Biochemist: A tryptophan sits on one strand of this site, with a phenylalanine and an arginine close by. It belongs to our target, a HypC/HybG/HupF family hydrogenase formation chaperone from Pseudomonadota.

The target reads: MCVATPVQVVESQEVMSLCRGRNGDESVNMLLIGQQPVGTWVLSFLGWAREVIDEQRAKEIDLALDGLQQIMDGADAIDVAYHFPGLGQTAVEVGP

The starting binder, a minibinder with three helices, reads: DSEEKRRRLISAFRYYIDDLIFGDPKDRFANKLKAVQKALEEAEGKDDEEKAEALEELLRLLEAMQKEMEESFREIESAIRKFLNQ

Backbone model:
Amino acid sequence: MCVATPVQVVESQEVMSLCRGRNGDESVNMLLIGQQPVGTWVLSFLGWAREVIDEQRAKEIDLALDGLQQIMDGADAIDVAYHFPGLGQTAVEVGP
Amino acid sequence: DSEEKRRRLISAFRYYIDDLIFGDPKDRFANKLKAVQKALEEAEGKDDEEKAEALEELLRLLEAMQKEMEESFREIESAIRKFLNQ
């Protein structure tokens, strides 16, 4: 599963910025979106910053990635409301 | 009714994941391609041949990235479908 992950710029440089995320620190290529200041959250895909995101979206993505990994690993039950908090807000309500 | 409710949940789950993580691949990568093409024109205007060549390779990379995202989304969608059918 190749998915974008949220990382935060901790050392800003024109091309390869040092970023910090769920998998630790990584050197991220900034050429697609341009250099970003320290503290900026970005989506890193295959070592490239794909887009700037806000902190709320970064947290939601991390929760979703944890839930998706459990589903991909064959879990038959997960805490859907915890991992996908926006799902109940954008989907038809799952009634009792 | 329960089959219809499950179909709606699968669709809602798919849209949630797509909007949150993947987005419309055509729109998101098309916009990135346009931005890279603009940067290529600027590099050529500044006579920066090395930057221009790197940006051309980046265009090919974006297409490959788009394919990887589409494949990953299909894997995730399949897993969500199995999870909700249990």
């Amino acid at each position: 599963m190749c998915v974008a992950t949220p990382v935060q710029v901790v050392e800003s440089q024109e091309v390869m910025s040092l970023c910090r995320g769920r998998n630790g620190d990584e050197s991220v290529n900034m050429l697609l979106i341009g250099q970003q200041p320290v503290g900026t959250w970005v989506l890193s895909f295959l070592g490239w910053a794909r887009e700037v995101i806000d902190e709320q979206r970064a947290k939601e993505i991390d929760l979703a990635l944890d839930g998706l990994q459990q589903i991909m690993d064959g879990a038959d039950a997960i805490d859907v409301a915890y991992h996908f908090p926006g799902l109940g807000q954008t989907a038809v309500e799952v009634g009792p | 009714d329960s089959e219809e409710k499950r179909r709606r949940l699968i669709s809602a789950f798919r849209y949630y994941i797509d909007d949150l993580i993947f987005g419309d691949p055509k729109d998101r990568f098309a916009n990135k391609l346009k931005a890279v093409q603009k940067a290529l024109e600027e590099a050529e205007g500044k006579d920066d041949e090395e930057k221009a060549e790197a940006l051309e390779e980046l265009l090919r990379l974006l297409e490959a990235m788009q394919k990887e995202m589409e494949e990953s989304f299909r894997e995730i969608e399949s897993a969500i479908r199995k999870f909700l059918n249990q």

Structural biologist: The structures and the effects on binding all come from computation, and none is measured. Each round's swaps are made in the binder and compared with the reference, the best design so far.

Biochemist: First come Ile17Met and Leu20Ile, in helix 1. Ile17 rests on the target's Leu68 and Phe84; Leu20 lies against its Glu60 and Ile61, with a backbone hydrogen bond to its Arg57. Do the swaps weaken the interaction?

Structural biologist: Yes, the predicted interaction weakens. The binder has no reliable placement, so contacts cannot tell us which swap is responsible.

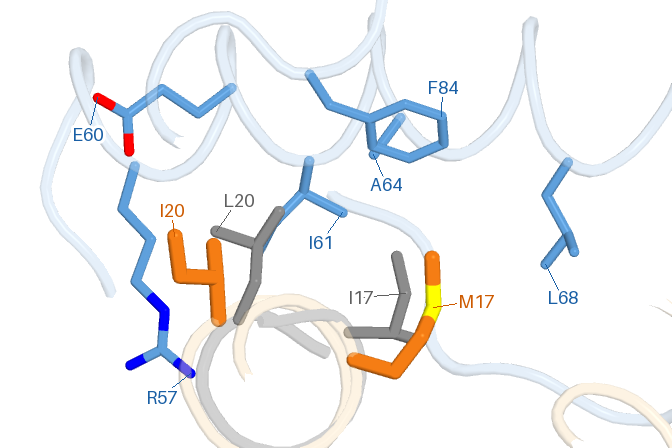
Leu20Ile and Ile17Met near the target's Ile61, Leu68 and Phe84, with old side chains gray, new ones orange and target residues blue. These views use one predicted model apiece and draw its polar contacts as dashes; the description keeps to bonds found in a majority of the models.

Biochemist: Next are Phe13Leu, Leu20Val and Leu61Gln. Phe13 covers the target's Phe84 and Leu87, and Leu61, in helix 3, touches its Trp48. Is binding stronger than the reference's?

Structural biologist: No, modelled binding weakens. Gln61 hydrogen-bonds to the tryptophan, but Leu13 keeps only the target's Phe84, and Val20 only its Ile61. Thinner hydrophobic packing probably outweighs the new bond.

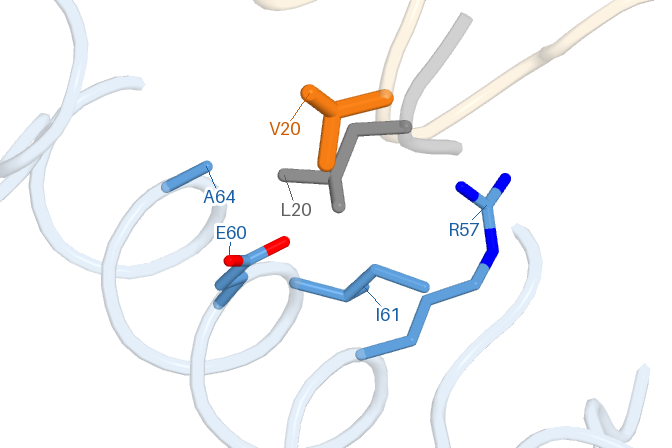
Leu20Val beside the target's Arg57, Glu60, Ile61 and Ala64.

Biochemist: Take Pro25Ala, Leu61Lys and Met69Asn. Pro25, in helix 2, has no lasting contact, Leu61 meets the target's Trp48, and Met69 its Phe45 and Arg50. Does this variant enhance binding?

Structural biologist: Yes, it enhances predicted binding and becomes the reference. Ala25 remains free, Lys61 still lies on the tryptophan, and Asn69 keeps the phenylalanine. The binder's Tyr16 gains a hydrogen bond to the target's Glu60. Lysine's long hydrocarbon stem may suit an aromatic face, but the credit belongs to the group.

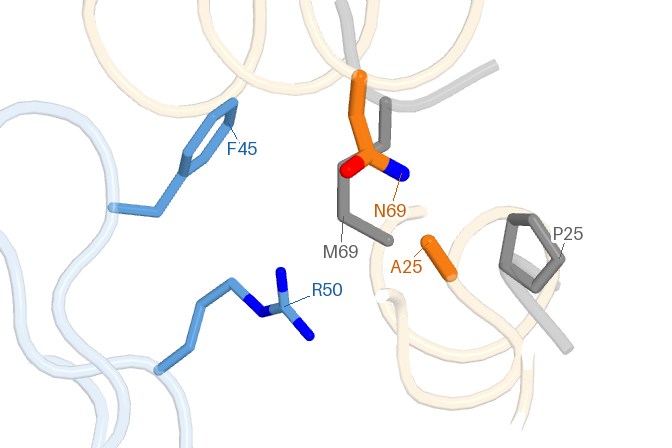
Met69Asn and Pro25Ala with the target's Phe45 and Arg50.

Biochemist: Ala12 grazes the target's Leu87, next to where Phe13 sits. Does binding survive Ala12Gly and Phe13Leu intact?

Structural biologist: No, it is predicted to weaken. Both positions keep their partners, but the binder's Tyr16 loses its bond to the target's Glu60. Glycine may loosen the helix, and leucine offers less surface.

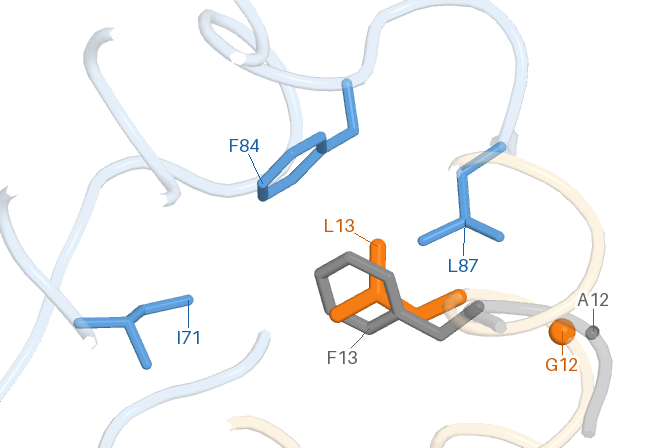
Phe13Leu and Ala12Gly near the target's Ile71, Phe84 and Leu87.

Biochemist: Now Tyr16Ser, Ile21Val and Glu68Ala. Tyr16 spans the target's Phe84, Gly86 and Leu87, hydrogen-bonding to Glu60 and the Gly86 backbone. Ile21 touches the target's Ile61 and Leu65, with a backbone bond to Arg50, and Glu68 meets the target's Phe45 and Leu46. Weaker or stronger?

Structural biologist: Far weaker in the prediction, with no dependable binding arrangement. I suspect the loss of the well-connected tyrosine, though these swaps are not separated.

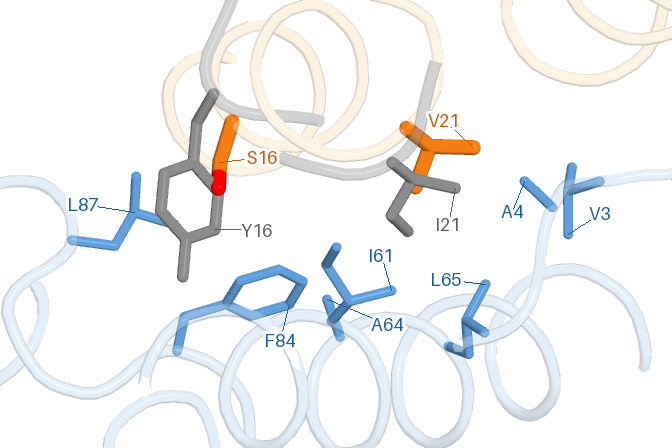
Ile21Val and Tyr16Ser near the target's Ile61, Leu65, Phe84 and Leu87.

Biochemist: Does Leu20Val alone, against the target's Arg57, Glu60 and Ile61, weaken the interaction?

Structural biologist: Yes, the computed interaction weakens. Valine keeps those partners, but the binder's Ile21 leaves the target's Ile61 and Arg50 for its Val3, Ala64 and Leu68. The shorter, branched side chain seems to reseat helix 1.

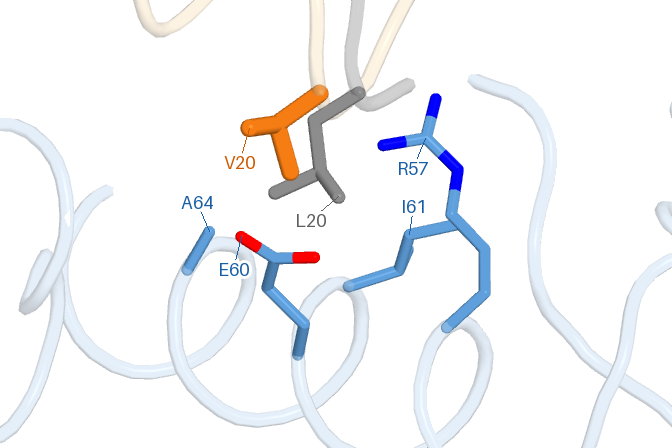
Leu20Val against the target's Arg57, Glu60 and Ile61.

Biochemist: Consider Ile21His, Arg28Tyr and Gln86Ser. Ile21 meets the target's Ile61, Leu65 and Arg50, Arg28 forms a salt bridge with its Glu51, and Gln86 brushes its tail. Do they bring stronger binding?

Structural biologist: No, expected binding weakens. His21 and Tyr28 hydrogen-bond to the target's backbone at Ala4 and Arg50 respectively, and Ser86 skims its Asp76. That apparently cannot repay the lost hydrophobic packing, salt bridge and hydrogen bonds from the binder's Tyr16.

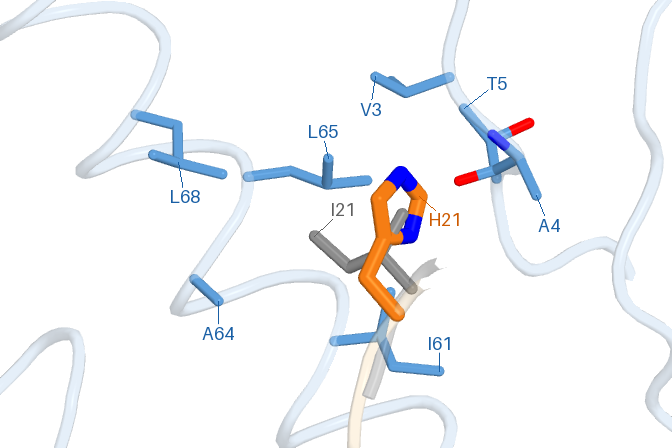
Ile21His among the target's Val3, Ala4, Ile61 and Leu65.

Biochemist: Does Phe13Leu by itself, over the target's Phe84 and Leu87, enhance binding?

Structural biologist: No, it reduces predicted binding. Leucine reaches both residues, yet the binder's Tyr16 again lets go of the target's Glu60. The broad ring may both cover this patch better and steady the nearby tyrosine.

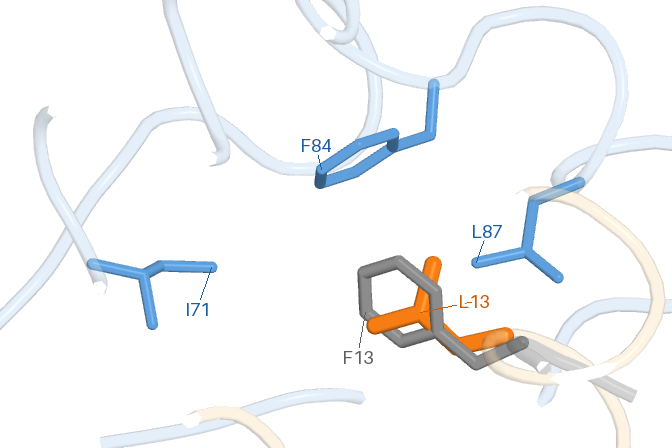
Phe13Leu beside the target's Phe84 and Leu87.

Biochemist: In helix 3, Met65 lies across the target's Phe45, Leu46 and Trp48, and Glu68 touches the first two. Does binding survive Met65Leu and Glu68Ala intact?

Structural biologist: Yes, and it improves in the model, so both swaps enter the reference. Leu65 retains the target's Leu46 and Trp48, and Ala68 its Phe45. The binder's Asn69 now hydrogen-bonds to the target's Arg50, and Ser72 reaches Phe45. Less flexibility and less charge plausibly suit this greasy surface, though neither swap is isolated.

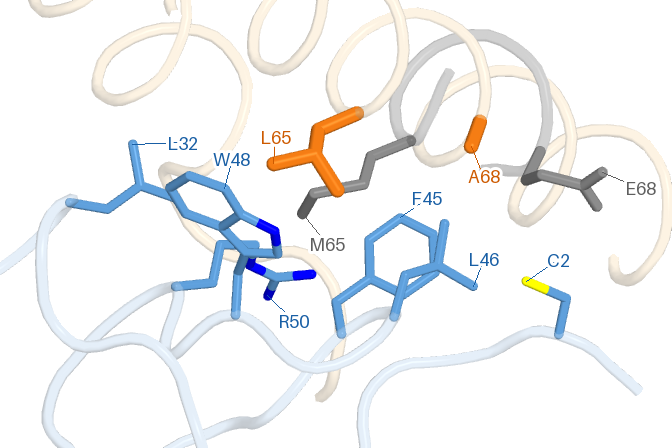
Met65Leu and Glu68Ala facing the target's Phe45, Leu46 and Trp48.

Biochemist: Phe22 has a backbone bond to the target's Arg50, and Lys32 leans on the target's Leu32. Weaker or stronger with Phe22Trp and Lys32Phe?

Structural biologist: Much weaker, as computed. Phe32 adds contact with the arginine, but Trp22 hardly reaches it, and the binder's Tyr16 loses the target's Glu60. The extra bulk may disturb the fit.

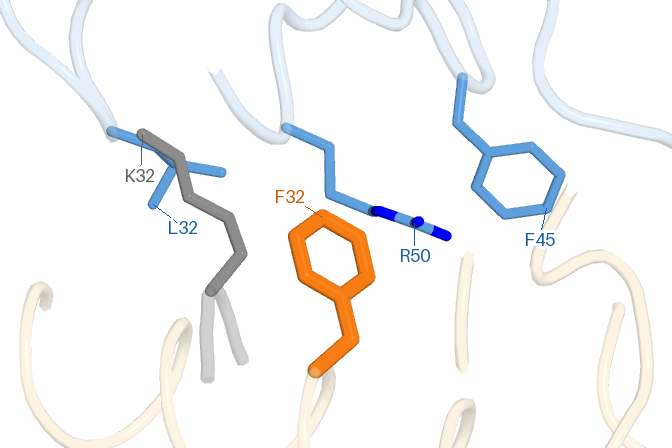
Lys32Phe near the target's Leu32, Phe45 and Arg50, with the old binder laid onto the new pose.

Biochemist: Ile17 still meets the target's Leu68 and Phe84, and Asn69 its Phe45 and Arg50. Do Ile17Tyr and Asn69Leu weaken the interaction?

Structural biologist: Yes, the predicted interaction weakens greatly, and no trustworthy pose emerges. Tyrosine could be too large there, and leucine cannot supply asparagine's hydrogen bond, but both explanations are conjecture.

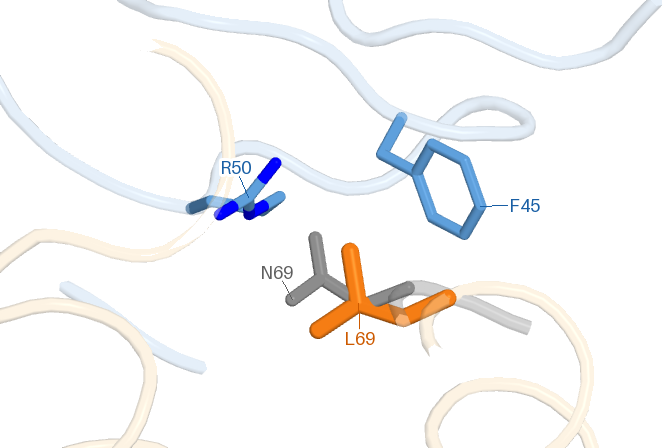
Asn69Leu beside the target's Phe45 and Arg50.

Biochemist: Phe29, in helix 2, lies against the target's Arg50. Does Phe29Leu bind more strongly than the reference?

Structural biologist: No, modelled binding weakens. Leucine touches the target's Leu32 instead, and the binder's Phe22 loses its backbone bond to Arg50. An aromatic face probably suits the arginine's flat, charged end better.

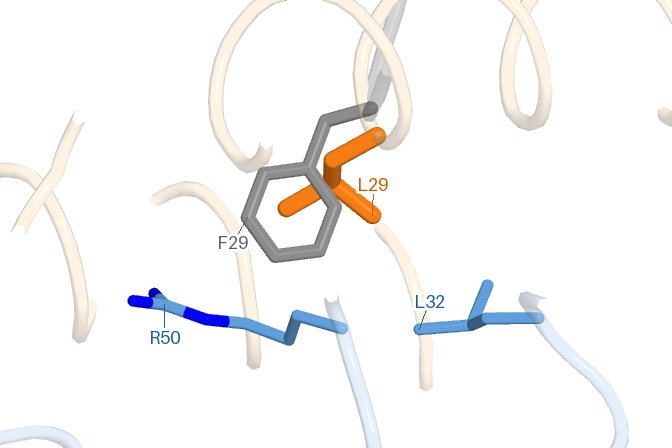
Phe29Leu with the target's Leu32 and Arg50.

Biochemist: Leu20 sits on the target's Glu60 and Ile61, and Leu62 on its Leu32. Do Leu20Tyr and Leu62Glu enhance binding?

Structural biologist: No, they sharply reduce predicted binding, and the pose moves. Tyr20 hydrogen-bonds to the glutamate but gives up the packing, while Glu62 finds no stable partner. The binder's Ile21 and Phe22 both release the target's Arg50. Both sites probably prefer a nonpolar side chain.

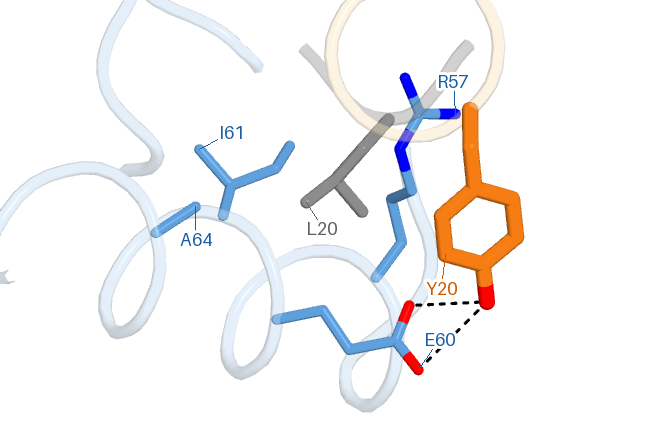
Leu20Tyr beside the target's Arg57, Glu60 and Ile61.

Biochemist: Ile17Val and Asn69Leu alter the contacts with the target's Leu68 and Phe84, and with its Phe45 and Arg50, respectively. Does binding survive intact?

Structural biologist: No, it is expected to weaken greatly. Val17 misses the target's Leu68, and Leu69 keeps Phe45 without bonding to Arg50. Contacts by the binder's Tyr16, Ile21 and Ser72 also lapse, suggesting that both helices sit less well.

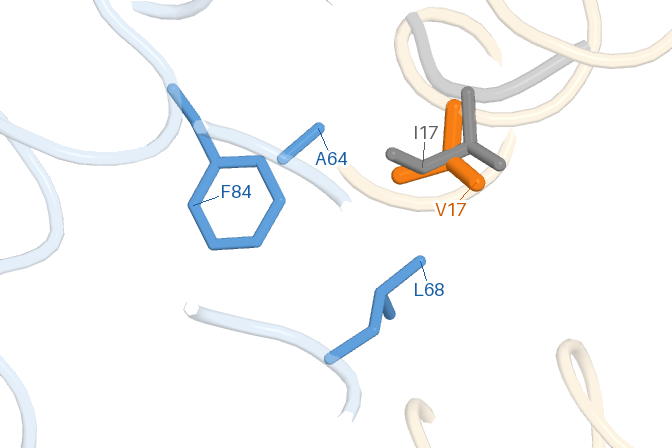
Ile17Val near the target's Ala64, Leu68 and Phe84.

Biochemist: Phe29Tyr adds a hydroxyl to the ring on the target's Arg50. Weaker or stronger?

Structural biologist: Stronger in the prediction, and it becomes the reference. The ring stays on the arginine, and the binder's Leu58 gains the target's Leu31, although Asn69 loses its hydrogen bond. Tyrosine's electron-rich ring may favor the positive charge; the contacts alone don't explain the gain.

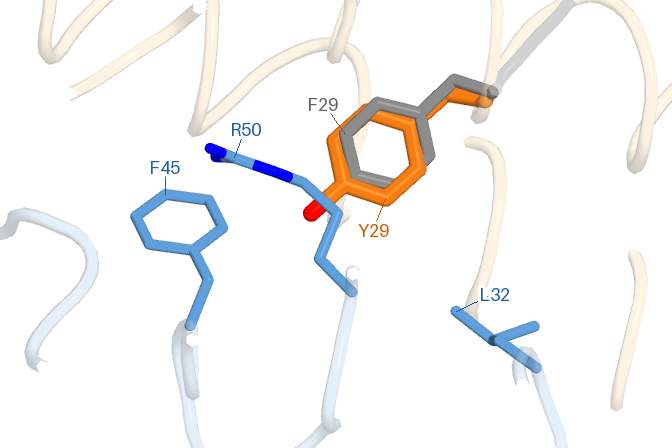
Phe29Tyr with the target's Leu32, Phe45 and Arg50.

Biochemist: Leu20 still holds the target's Arg57, Glu60 and Ile61, while Ala35 has no regular partner. Do Leu20Val and Ala35Arg weaken the interaction?

Structural biologist: Yes, the computed interaction weakens. Arg35 stays unengaged and Val20 keeps its partners, but the binder's Ile21 again slips off the target's Ile61. That echoes the valine's effect alone.

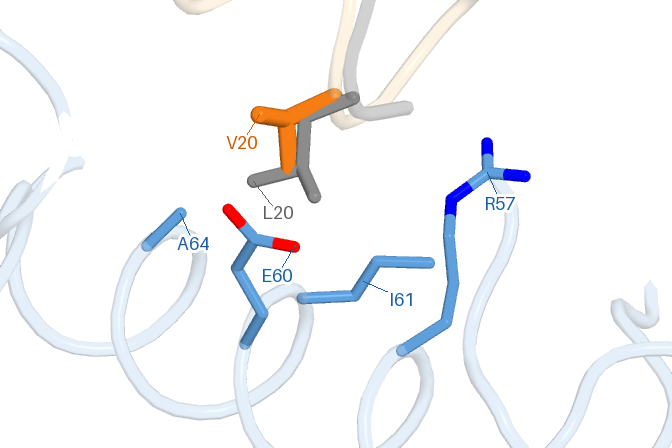
Leu20Val near the target's Glu60, Ile61 and Ala64.

Biochemist: Glu56, in helix 3, makes no consistent target contact. Does Glu56Arg bring stronger binding?

Structural biologist: No; predicted binding about matches the reference, which stays. Arginine finds no partner either, so the charge reversal probably matters little, although the binder's Leu58 loses the target's Leu31.

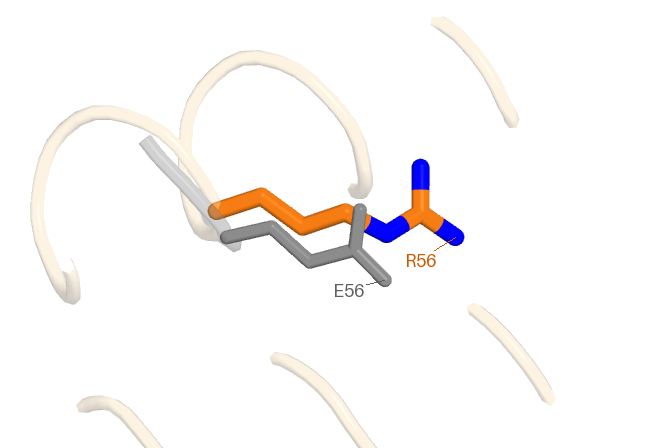
Glu56Arg, with no target residue near enough to draw.

Biochemist: Take Ile17Val, Leu20Val and Ala79Gly. Ile17 and Leu20 have their familiar partners, and Ala79 touches the target's Met72. Does this variant enhance binding?

Structural biologist: No, it reduces modelled binding. Val20 keeps its contacts, but Val17 loses the target's Phe84, and Gly79 only skims its Ile71 and Met72. Trimming these side chains likely leaves the interface underfilled.

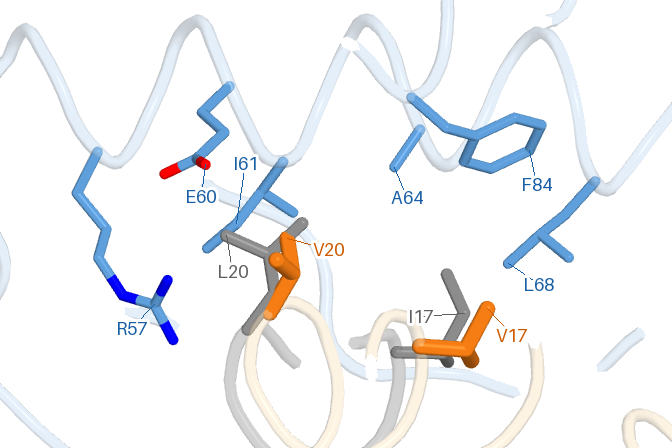
Leu20Val and Ile17Val near the target's Glu60, Ile61, Leu68 and Phe84.

Biochemist: Which design comes out best overall?

Structural biologist: The one carrying Pro25Ala, Phe29Tyr, Leu61Lys, Met65Leu, Glu68Ala and Met69Asn. It is predicted to bind far better than the start, with a confidently modelled interface.

Its sequence is: DSEEKRRRLISAFRYYIDDLIFGDAKDRYANKLKAVQKALEEAEGKDDEEKAEALEELLRKLEALQKANEESFREIESAIRKFLNQ

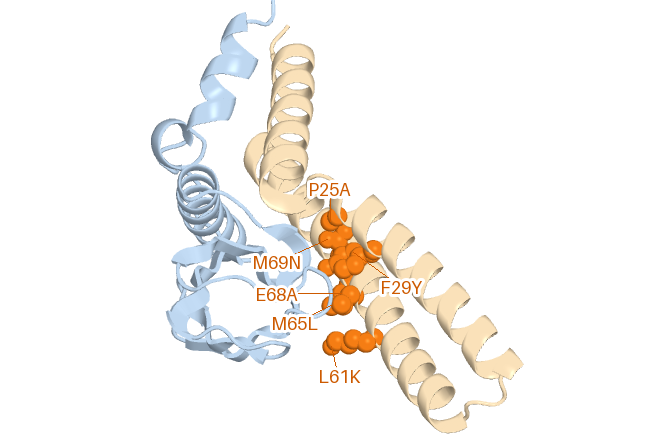
The whole final complex, target pale blue and binder pale orange, with side chains that differ from the start as orange spheres.

Biochemist: What does this target want from a binder?

Structural biologist: In helix 1, the predictions favor aromatic Phe13 and Tyr16 over the target's Phe84 and Leu87, with the tyrosine bonding to its Glu60. They favor full-sized aliphatic Ile17, Leu20 and Ile21 against the target's Leu68 and Ile61. The target's Arg50 takes backbone bonds from binder positions 21 and 22, and an aromatic ring at 29, preferably tyrosine.

In helix 3, the favored combination puts Lys61 and Leu65 on the target's Trp48, small Ala68 and polar Asn69 on its Phe45, and Leu62 on its Leu32. Farther along, the binder's Ile76, Ala79 and Phe83 supply nonpolar packing.

The predictions argue against leucine at binder positions 13 and 29, and valine at 20. Less certainly, because those swaps come in groups, they disfavor replacing Tyr16 or Ile17, adding bulk at 22 and 32, leucine at 69, and trading hydrophobic packing for a new hydrogen bond.